# Nanobody variants against 7,8-dihydroneopterin aldolase

The target was 7,8-dihydroneopterin aldolase from unclassified Gammaproteobacteria.

Target sequence: MDKVFIKSLEVETIIGIWESEKKTKQKIILDIEISVDAKSASLKDTIDATINYQKVAERIIDFTSNSSFQLVETLAEAICEIILDEFLSKWVKVTVTKIKAVKDVSFVGVTIERTQEK

Starting nanobody, numbered sequentially along the chain: EVQLVESGGGLVRAGGSLRLSCAASLRILRGRMYIFGWFRQDPGKEREFVAAIYWRFGSTSYPDSVKGRFTISKDNARNAVYLQMNNLKPEDTAVYYCAVREVDLRTAGPYLYWGQGTQVTVSS

Predicted complex (target, then binder):
Amino acid sequence: MDKVFIKSLEVETIIGIWESEKKTKQKIILDIEISVDAKSASLKDTIDATINYQKVAERIIDFTSNSSFQLVETLAEAICEIILDEFLSKWVKVTVTKIKAVKDVSFVGVTIERTQEK
Amino acid sequence: EVQLVESGGGLVRAGGSLRLSCAASLRILRGRMYIFGWFRQDPGKEREFVAAIYWRFGSTSYPDSVKGRFTISKDNARNAVYLQMNNLKPEDTAVYYCAVREVDLRTAGPYLYWGQGTQVTVSS
Repeated sequence: MDKVFIKSLEVETIIGIWESEKKTKQKIILDIEISVDAKSASLKDTIDATINYQKVAERIIDFTSNSSFQLVETLAEAICEIILDEFLSKWVKVTVTKIKAVKDVSFVGVTIERTQEK
Repeated sequence: EVQLVESGGGLVRAGGSLRLSCAASLRILRGRMYIFGWFRQDPGKEREFVAAIYWRFGSTSYPDSVKGRFTISKDNARNAVYLQMNNLKPEDTAVYYCAVREVDLRTAGPYLYWGQGTQVTVSS
């Protein structure tokens, strides 16, 4: 499967169930993989023939920075919906990572994978 | 005018089963994420989460207290969700509420709608 990817996208957002987490933004890390048709895109060799990863990053930063979900799972689901609806991809994989949210653990998070449904 | 109408509650003996239904009078819109769920409440207490389903992808979530006994499902054509409750216990006695969370994918702004509730009573 041909993919474009965005790795280690850092965004500040309000996320978590604790009152301390609801009052200030915290940095999270997003990893996003999106299916493309690399063969068709290379034949046309234009940005219009493929997924514009700069536009994806800008859209997801804007959404995430304005969000205030309690669960990383909810944020991940919403990002998948945005990508499948607005960027016309057939498949997406999203990882949302919180930094040092658990004592003695550097990273915790969720990875979800979604497809266009029939 | 979002309306959620629950049905299927009643009296059942411990170990029995019930199936709750929730019909939603809302239109599923592009650019929005929908999460349907069930909550329950004892008098004088806060509502307790019971089950949720993400409308588009069908992924589900349950607390440990009902996991393995309760199953949420959906019917896209009827804009309805169901809660199959098996192996019922007296502590499952409560008013059960259907809920829908709607998230605007442009603004991240949430809306939350509730049904009127249906009584479930589990006798020993």

All structures and effects described here were predicted by computer, and none was measured in a laboratory.

## CDR3 and CDR2 along the target's helices

The first variant, Asp104Pro/Thr107Val, altered two nanobody CDR3 residues that only grazed the target, at Phe63 and Asn66 respectively. Computed binding went down sharply from the starting design, and no reliable complex was predicted. Such light contacts did not explain the loss, although proline may have distorted the loop backbone.

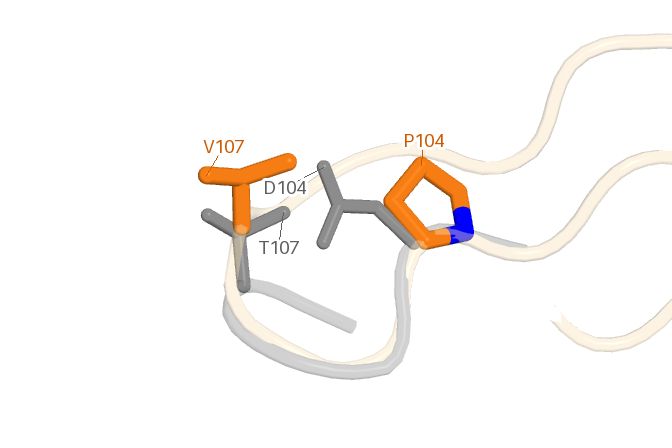
Asp104Pro/Thr107Val, with old side chains in gray and new ones in orange; target residues, blue in the close-ups, are too distant to appear here. The close-ups each come from a single predicted structure, whose polar contacts are dashed; the text follows the consensus of the predictions, so the two can differ.

Ser59Asn/Asp104Leu replaced a CDR2 serine that hydrogen-bonded to target Glu77, along with the aspartate beside target Phe63. Predicted affinity was much lower than for the incumbent, still the starting design. The binding mode became uncertain, perhaps because asparagine could not reproduce the serine's bond, though the leucine may also have contributed.

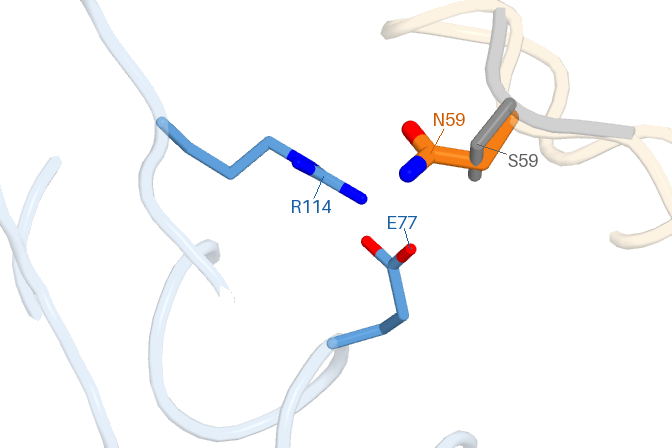
Ser59Asn, overlaid on the incumbent's pose, with target Glu77 and Arg114.

In Tyr54Asn/Leu105Asp, both original residues lay against the target. Tyr54 hydrogen-bonded to target Thr74 and rested on Glu77, while Leu105 nestled among target Phe63, Ala78 and Ile82, its backbone hydrogen-bonding to target Arg59. Computed binding fell steeply, leaving no dependable pose. Burying a carboxylate in that nonpolar pocket was probably costly, and asparagine lacked the tyrosine's reach.

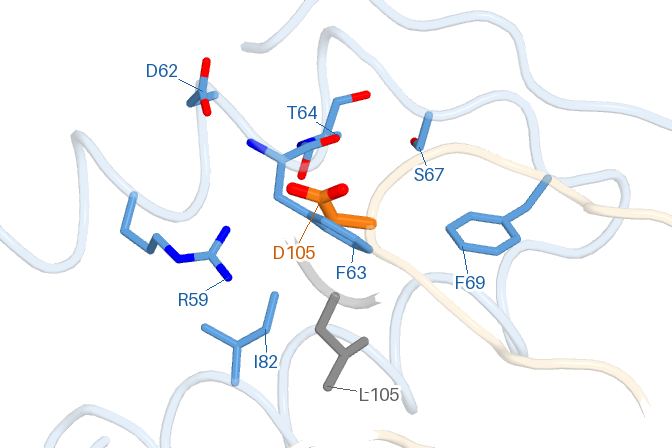
Leu105Asp, overlaid on the incumbent's pose, with target residues including Arg59, Phe63 and Ile82.

Arg56Lys/Ser59Lys placed two lysines in CDR2. The nanobody's Arg56 had lain against target Glu81, with a salt bridge to Asp85 and a hydrogen bond to Gln116, and its Ser59 had bonded to target Glu77. Predicted affinity was far lower, and the nanobody could not be placed with confidence. Positive charge alone apparently did not suffice, possibly because lysine cannot engage as many partners as arginine's guanidinium group.

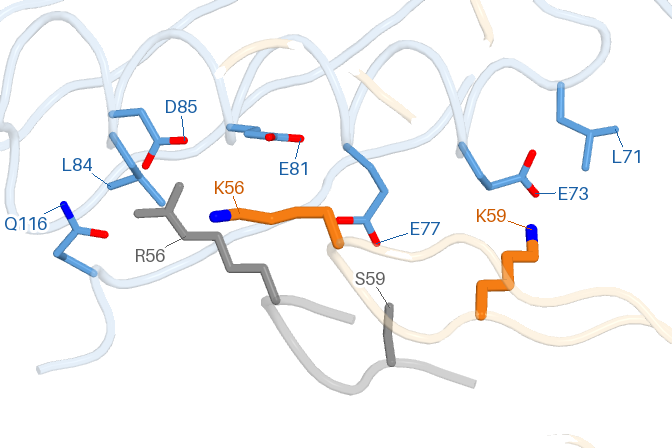
Arg56Lys/Ser59Lys, with target residues including Glu77, Glu81, Asp85 and Gln116.

Tyr54Met/Arg106Phe exchanged the tyrosine at target Thr74 and Glu77, plus an arginine that leaned on target Arg59 despite their like charges. A large drop in computed binding followed, with no credible pose. Any relief of repulsion may have been outweighed by the loss of the tyrosine's ring and hydroxyl, or of the arginine's own packing.

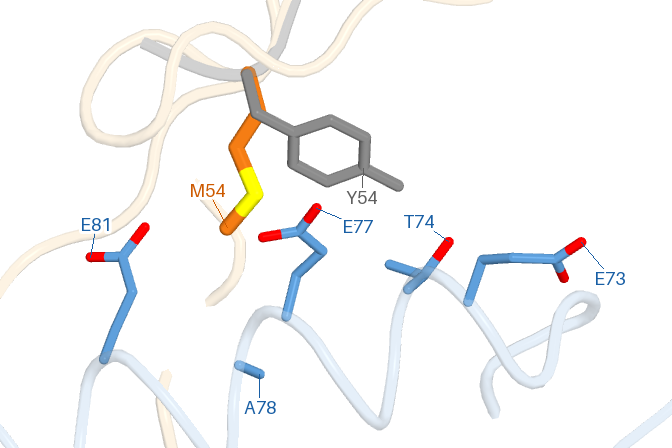
Tyr54Met, overlaid on the incumbent's pose, with target residues including Thr74 and Glu77.

Arg30Ile/Leu105Val changed a CDR1 arginine that just brushed target Asp85 and the leucine in the target's Phe63, Ala78 and Ile82 pocket. Computed binding went down heavily, and the arrangement of the complex was unresolved. The shorter valine may have underfilled the pocket, while isoleucine removed a positive charge near an acidic surface.

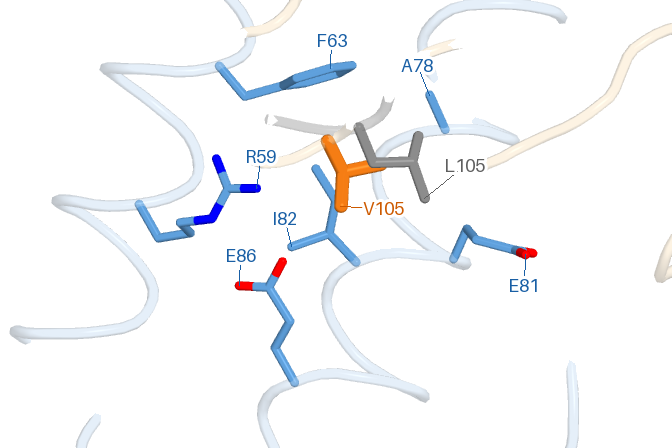
Leu105Val, with target residues including Phe63, Ala78 and Ile82.

## The surface around target Thr74, Glu77 and Phe69

Tyr54Asn/Arg56Lys/Ser59Glu replaced three CDR2 residues, whose polar partners on the target were Thr74, Asp85 with Gln116, and Glu77, respectively. Predicted affinity was much lower than the incumbent's, without a trustworthy pose. Glutamate would probably have been repelled by target Glu77, but the other two mutations had each appeared in a weaker variant already, so the cause could not be assigned.

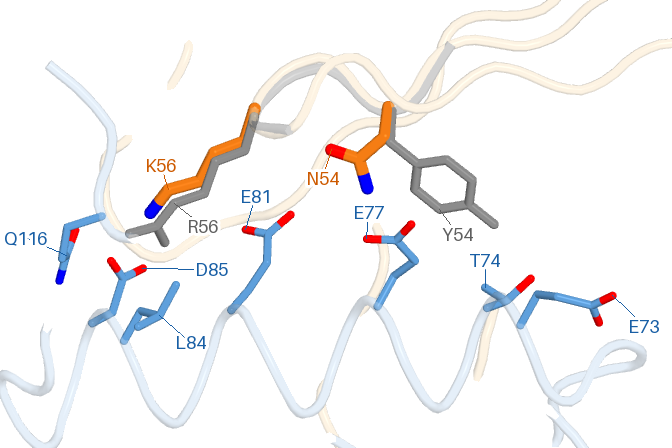
Arg56Lys and Tyr54Asn, overlaid on the incumbent's pose, with target residues including Thr74, Glu77, Glu81 and Asp85.

Tyr54Ala/Val103Ile/Asp104Asn truncated the tyrosine bonded to target Thr74, enlarged a valine resting on target Phe69, and neutralized the aspartate near target Phe63. Computed binding dropped a long way, and no convincing complex emerged. The two CDR3 mutations were conservative, which made removal of the tyrosine's side chain the likeliest cause.

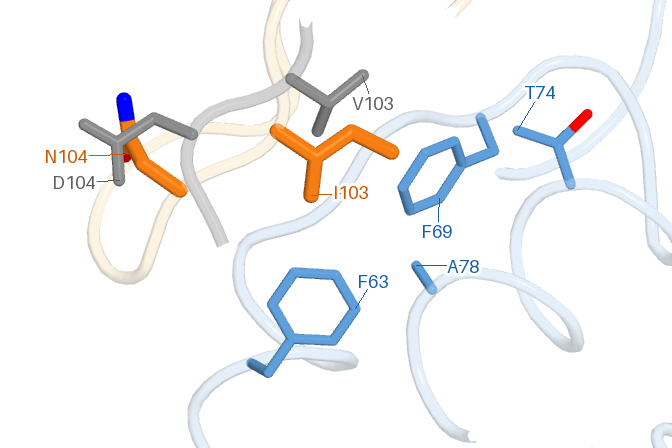
Val103Ile and Asp104Asn, with target Phe63, Phe69, Thr74 and Ala78.

Ser59Arg/Val103Ile lengthened both the serine bonded to target Glu77 and the valine on target Phe69. Computed binding went up greatly, and this variant became the incumbent, with both mutations carried forward. The nanobody's new Arg59 lay along target Glu73 and Glu77, though also near the like-charged target Arg114, and Ile103 kept the Phe69 contact. Elsewhere, nanobody Arg56 gained a salt bridge to target Glu117, and nanobody Phe57 lost contact with target Cys80.

A long cationic side chain plausibly suited the two glutamates, but the mutations were not tested separately. Ile103 was evidently tolerated here, adding to the suspicion on Tyr54Ala in the preceding variant.

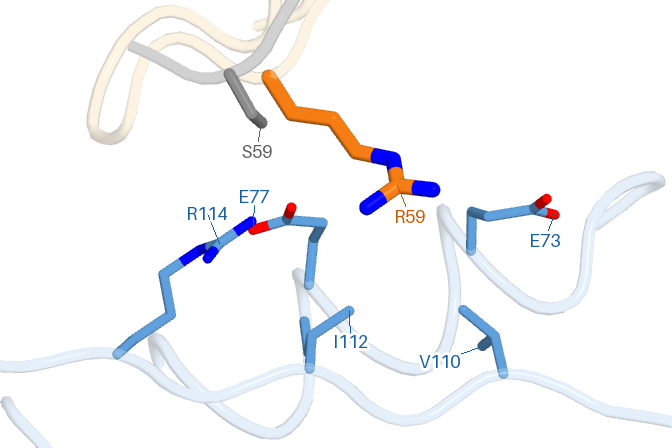
Ser59Arg, with target residues including Glu73, Glu77 and Arg114.

## The nonpolar contacts and the acidic patch

Phe57Glu/Leu105Val altered a CDR2 ring lying on target Leu84 and Arg114, together with the leucine in the target's Phe63 pocket. Against the new incumbent, predicted affinity was far lower, and the pose was uncertain. Glutamate might have paired with target Arg114, but it gave up nonpolar packing and brought negative charge to an acidic region. The valine may again have been too short.

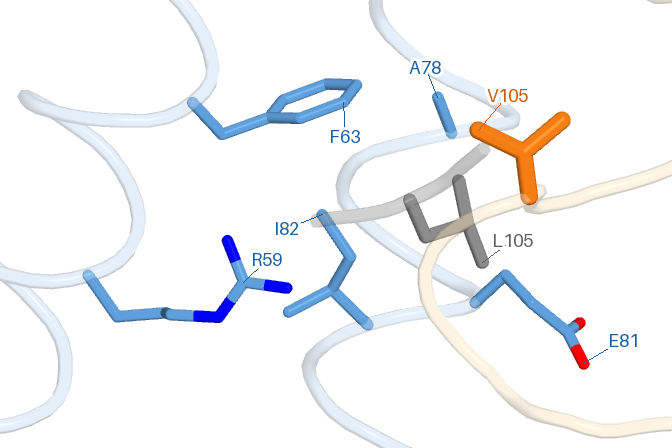
Leu105Val, with target residues including Phe63, Ala78 and Ile82.

Ile103Leu/Leu105Val reshaped the side chain on target Phe69 and the one among target Phe63, Ala78 and Ile82. Computed binding went down sharply, with no reliable placement. Both positions stayed hydrophobic, so shape probably mattered. Leu105Val had now accompanied three large losses, although always alongside another mutation.

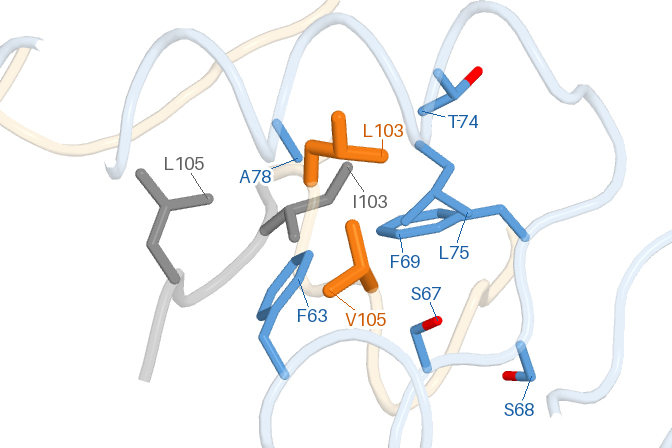
Leu105Val/Ile103Leu, overlaid on the incumbent's pose, with target residues including Phe63, Phe69 and Ala78.

Met33Tyr/Arg56Asn/Arg106His touched all three CDRs. In the incumbent, Met33 lay over target Glu77, Ala78 and Glu81. Arg56 formed salt bridges with target Glu81, Asp85 and Glu117 and bonded to Gln116, while Arg106 rested on target Arg59 and paired with Glu86. The variant had much lower predicted affinity and no dependable pose. Losing both arginines probably left the acidic patch without partners, and tyrosine may have been too bulky for the methionine's place.

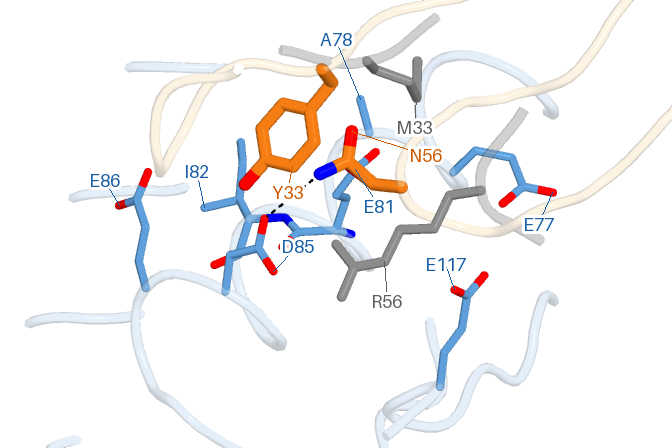
Met33Tyr and Arg56Asn, with target residues including Glu77, Glu81, Asp85 and Glu117.

Tyr54Phe/Arg56Phe removed the hydroxyl bonded to target Thr74 and the guanidinium shared by target Glu81, Asp85, Gln116 and Glu117. Computed binding fell steeply, and no well-defined complex was obtained. Phenylalanine could supply neither the hydrogen bonds nor the charge, suggesting that bulk alone was inadequate on this polar surface.

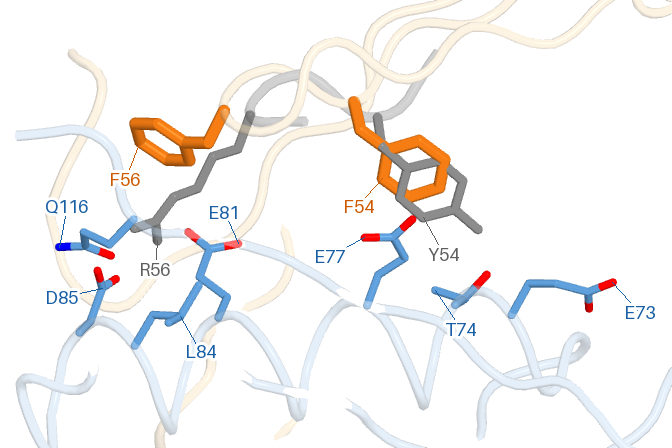
Arg56Phe/Tyr54Phe, with target residues including Thr74, Glu81, Asp85 and Gln116.

Tyr54Arg/Leu105Ile again changed the tyrosine on target Thr74 and Glu77 and the leucine against target Phe63, Ala78 and Ile82. Predicted affinity came out far lower, with the binding mode unresolved. Arginine may have been a poor substitute for the flat ring despite the nearby glutamate, and isoleucine, which branches closer to the backbone, may have fitted the pocket badly.

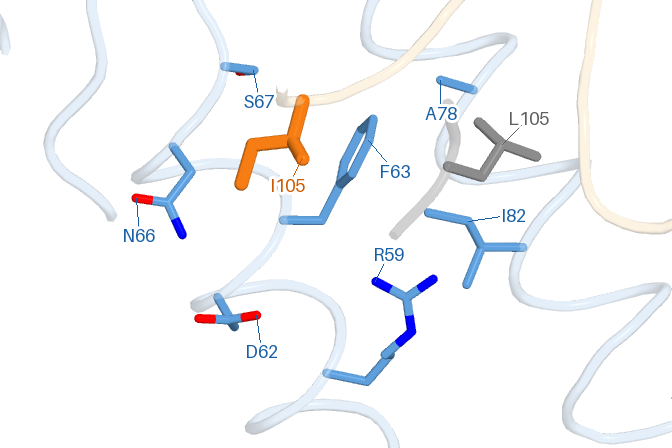
Leu105Ile, overlaid on the incumbent's pose, with target residues including Phe63, Ala78 and Ile82.

## The CDR3 margin

Asp104Asn/Gly109Glu/Tyr111Ser changed the aspartate that grazed target Phe63 and two residues with no persistent target contact. Computed binding went up, and all three mutations passed into the new incumbent. Asn104 still only skimmed target Phe63, and Glu109 and Ser111 made no stable contacts, but nanobody Ala108 gained packing against target Asn66. The mutated residues' own contacts did not explain the gain, which may have reflected a shift in the loop.

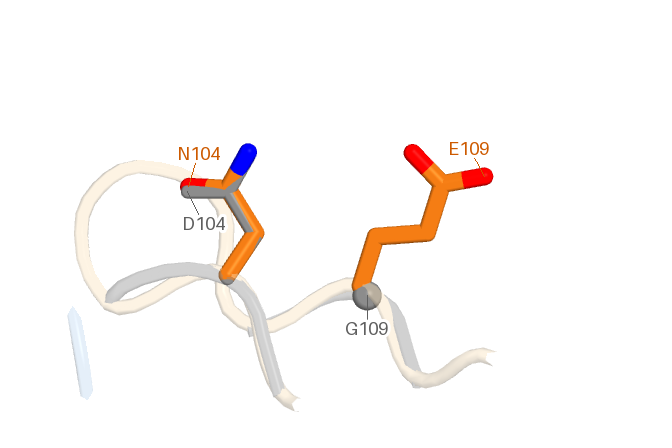
Asp104Asn and Gly109Glu, with no target residue near enough to be drawn.

Glu102Ile/Pro110Gln replaced two CDR3 residues, neither of which had held a steady contact with the target. Predicted affinity was higher than the incumbent's, and both mutations were retained. Gln110 now lay against target Phe69, while Ile102 made no lasting contact. In CDR1, Arg30 settled against target Asp85 and formed a salt bridge with it. The added packing could have helped, as could removing a negative charge from a nanobody facing an acidic surface, but the two effects were not separated.

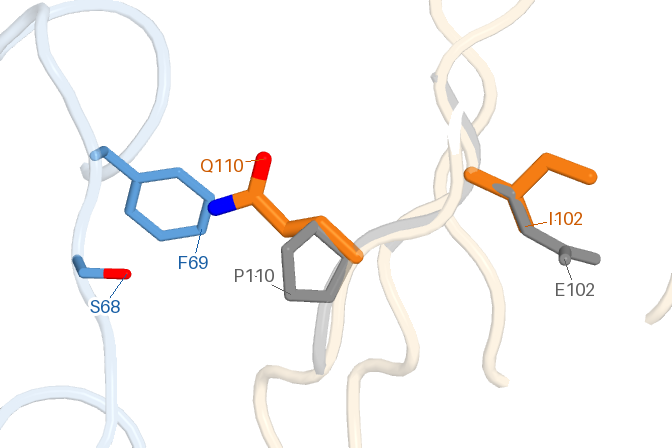
Pro110Gln/Glu102Ile, with target Ser68 and Phe69.

## The complex as a whole

The best design overall carried Ser59Arg/Glu102Ile/Val103Ile/Asp104Asn/Gly109Glu/Pro110Gln/Tyr111Ser. Its predicted affinity was far higher than that of the starting nanobody, and its interface was modelled with confidence. In this complex, nanobody Arg59 also formed a salt bridge with target Glu73.

Its sequence was: EVQLVESGGGLVRAGGSLRLSCAASLRILRGRMYIFGWFRQDPGKEREFVAAIYWRFGRTSYPDSVKGRFTISKDNARNAVYLQMNNLKPEDTAVYYCAVRIINLRTAEQSLYWGQGTQVTVSS

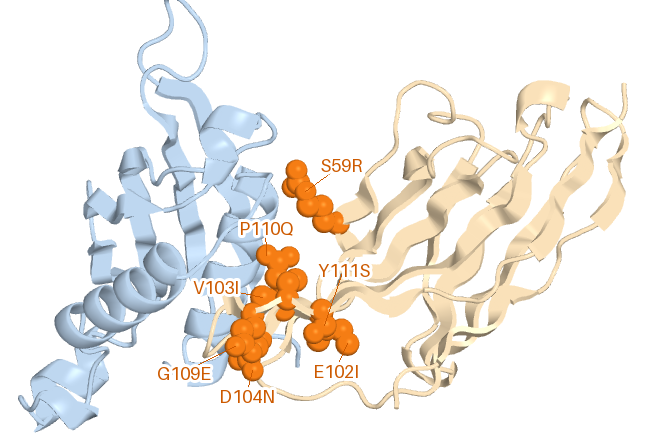
The whole final complex, with the target in pale blue, the nanobody in pale orange, and side chains that differ from the start as orange spheres.

## What the target wants from a binder

The predictions favored arginines facing the target's acidic residues. Nanobody Arg56 engaged target Glu81, Asp85 and Glu117, and nanobody Arg59, Arg30 and Arg106 paired with target Glu73, Asp85 and Glu86, respectively. At nanobody position 54 they favored tyrosine, which offered both a ring for target Glu77 and a hydrogen bond to target Thr74.

Closely fitting nonpolar side chains carried much of the remaining interface. The favored nanobody residues were Leu105 in the target's Phe63, Ala78 and Ile82 pocket, Met33 over target Ala78, Phe57 on target Leu84 and Arg114, and Ile103 on target Phe69. Nanobody Gln110 added to the Phe69 contact, and the small Ala108 sat against target Phe63, Asn66 and Ser67. The CDR3 margin, at positions 102, 104 and 109 to 111, had room for change, although variants with proline or leucine at 104 fared poorly.

The predictions argued against replacing nanobody Tyr54, Arg56 or Leu105, even with close relatives, and against acidic residues at nanobody positions 57, 59 and 105. Because every variant combined mutations, these preferences remained inferences, best supported where several different replacements pointed the same way.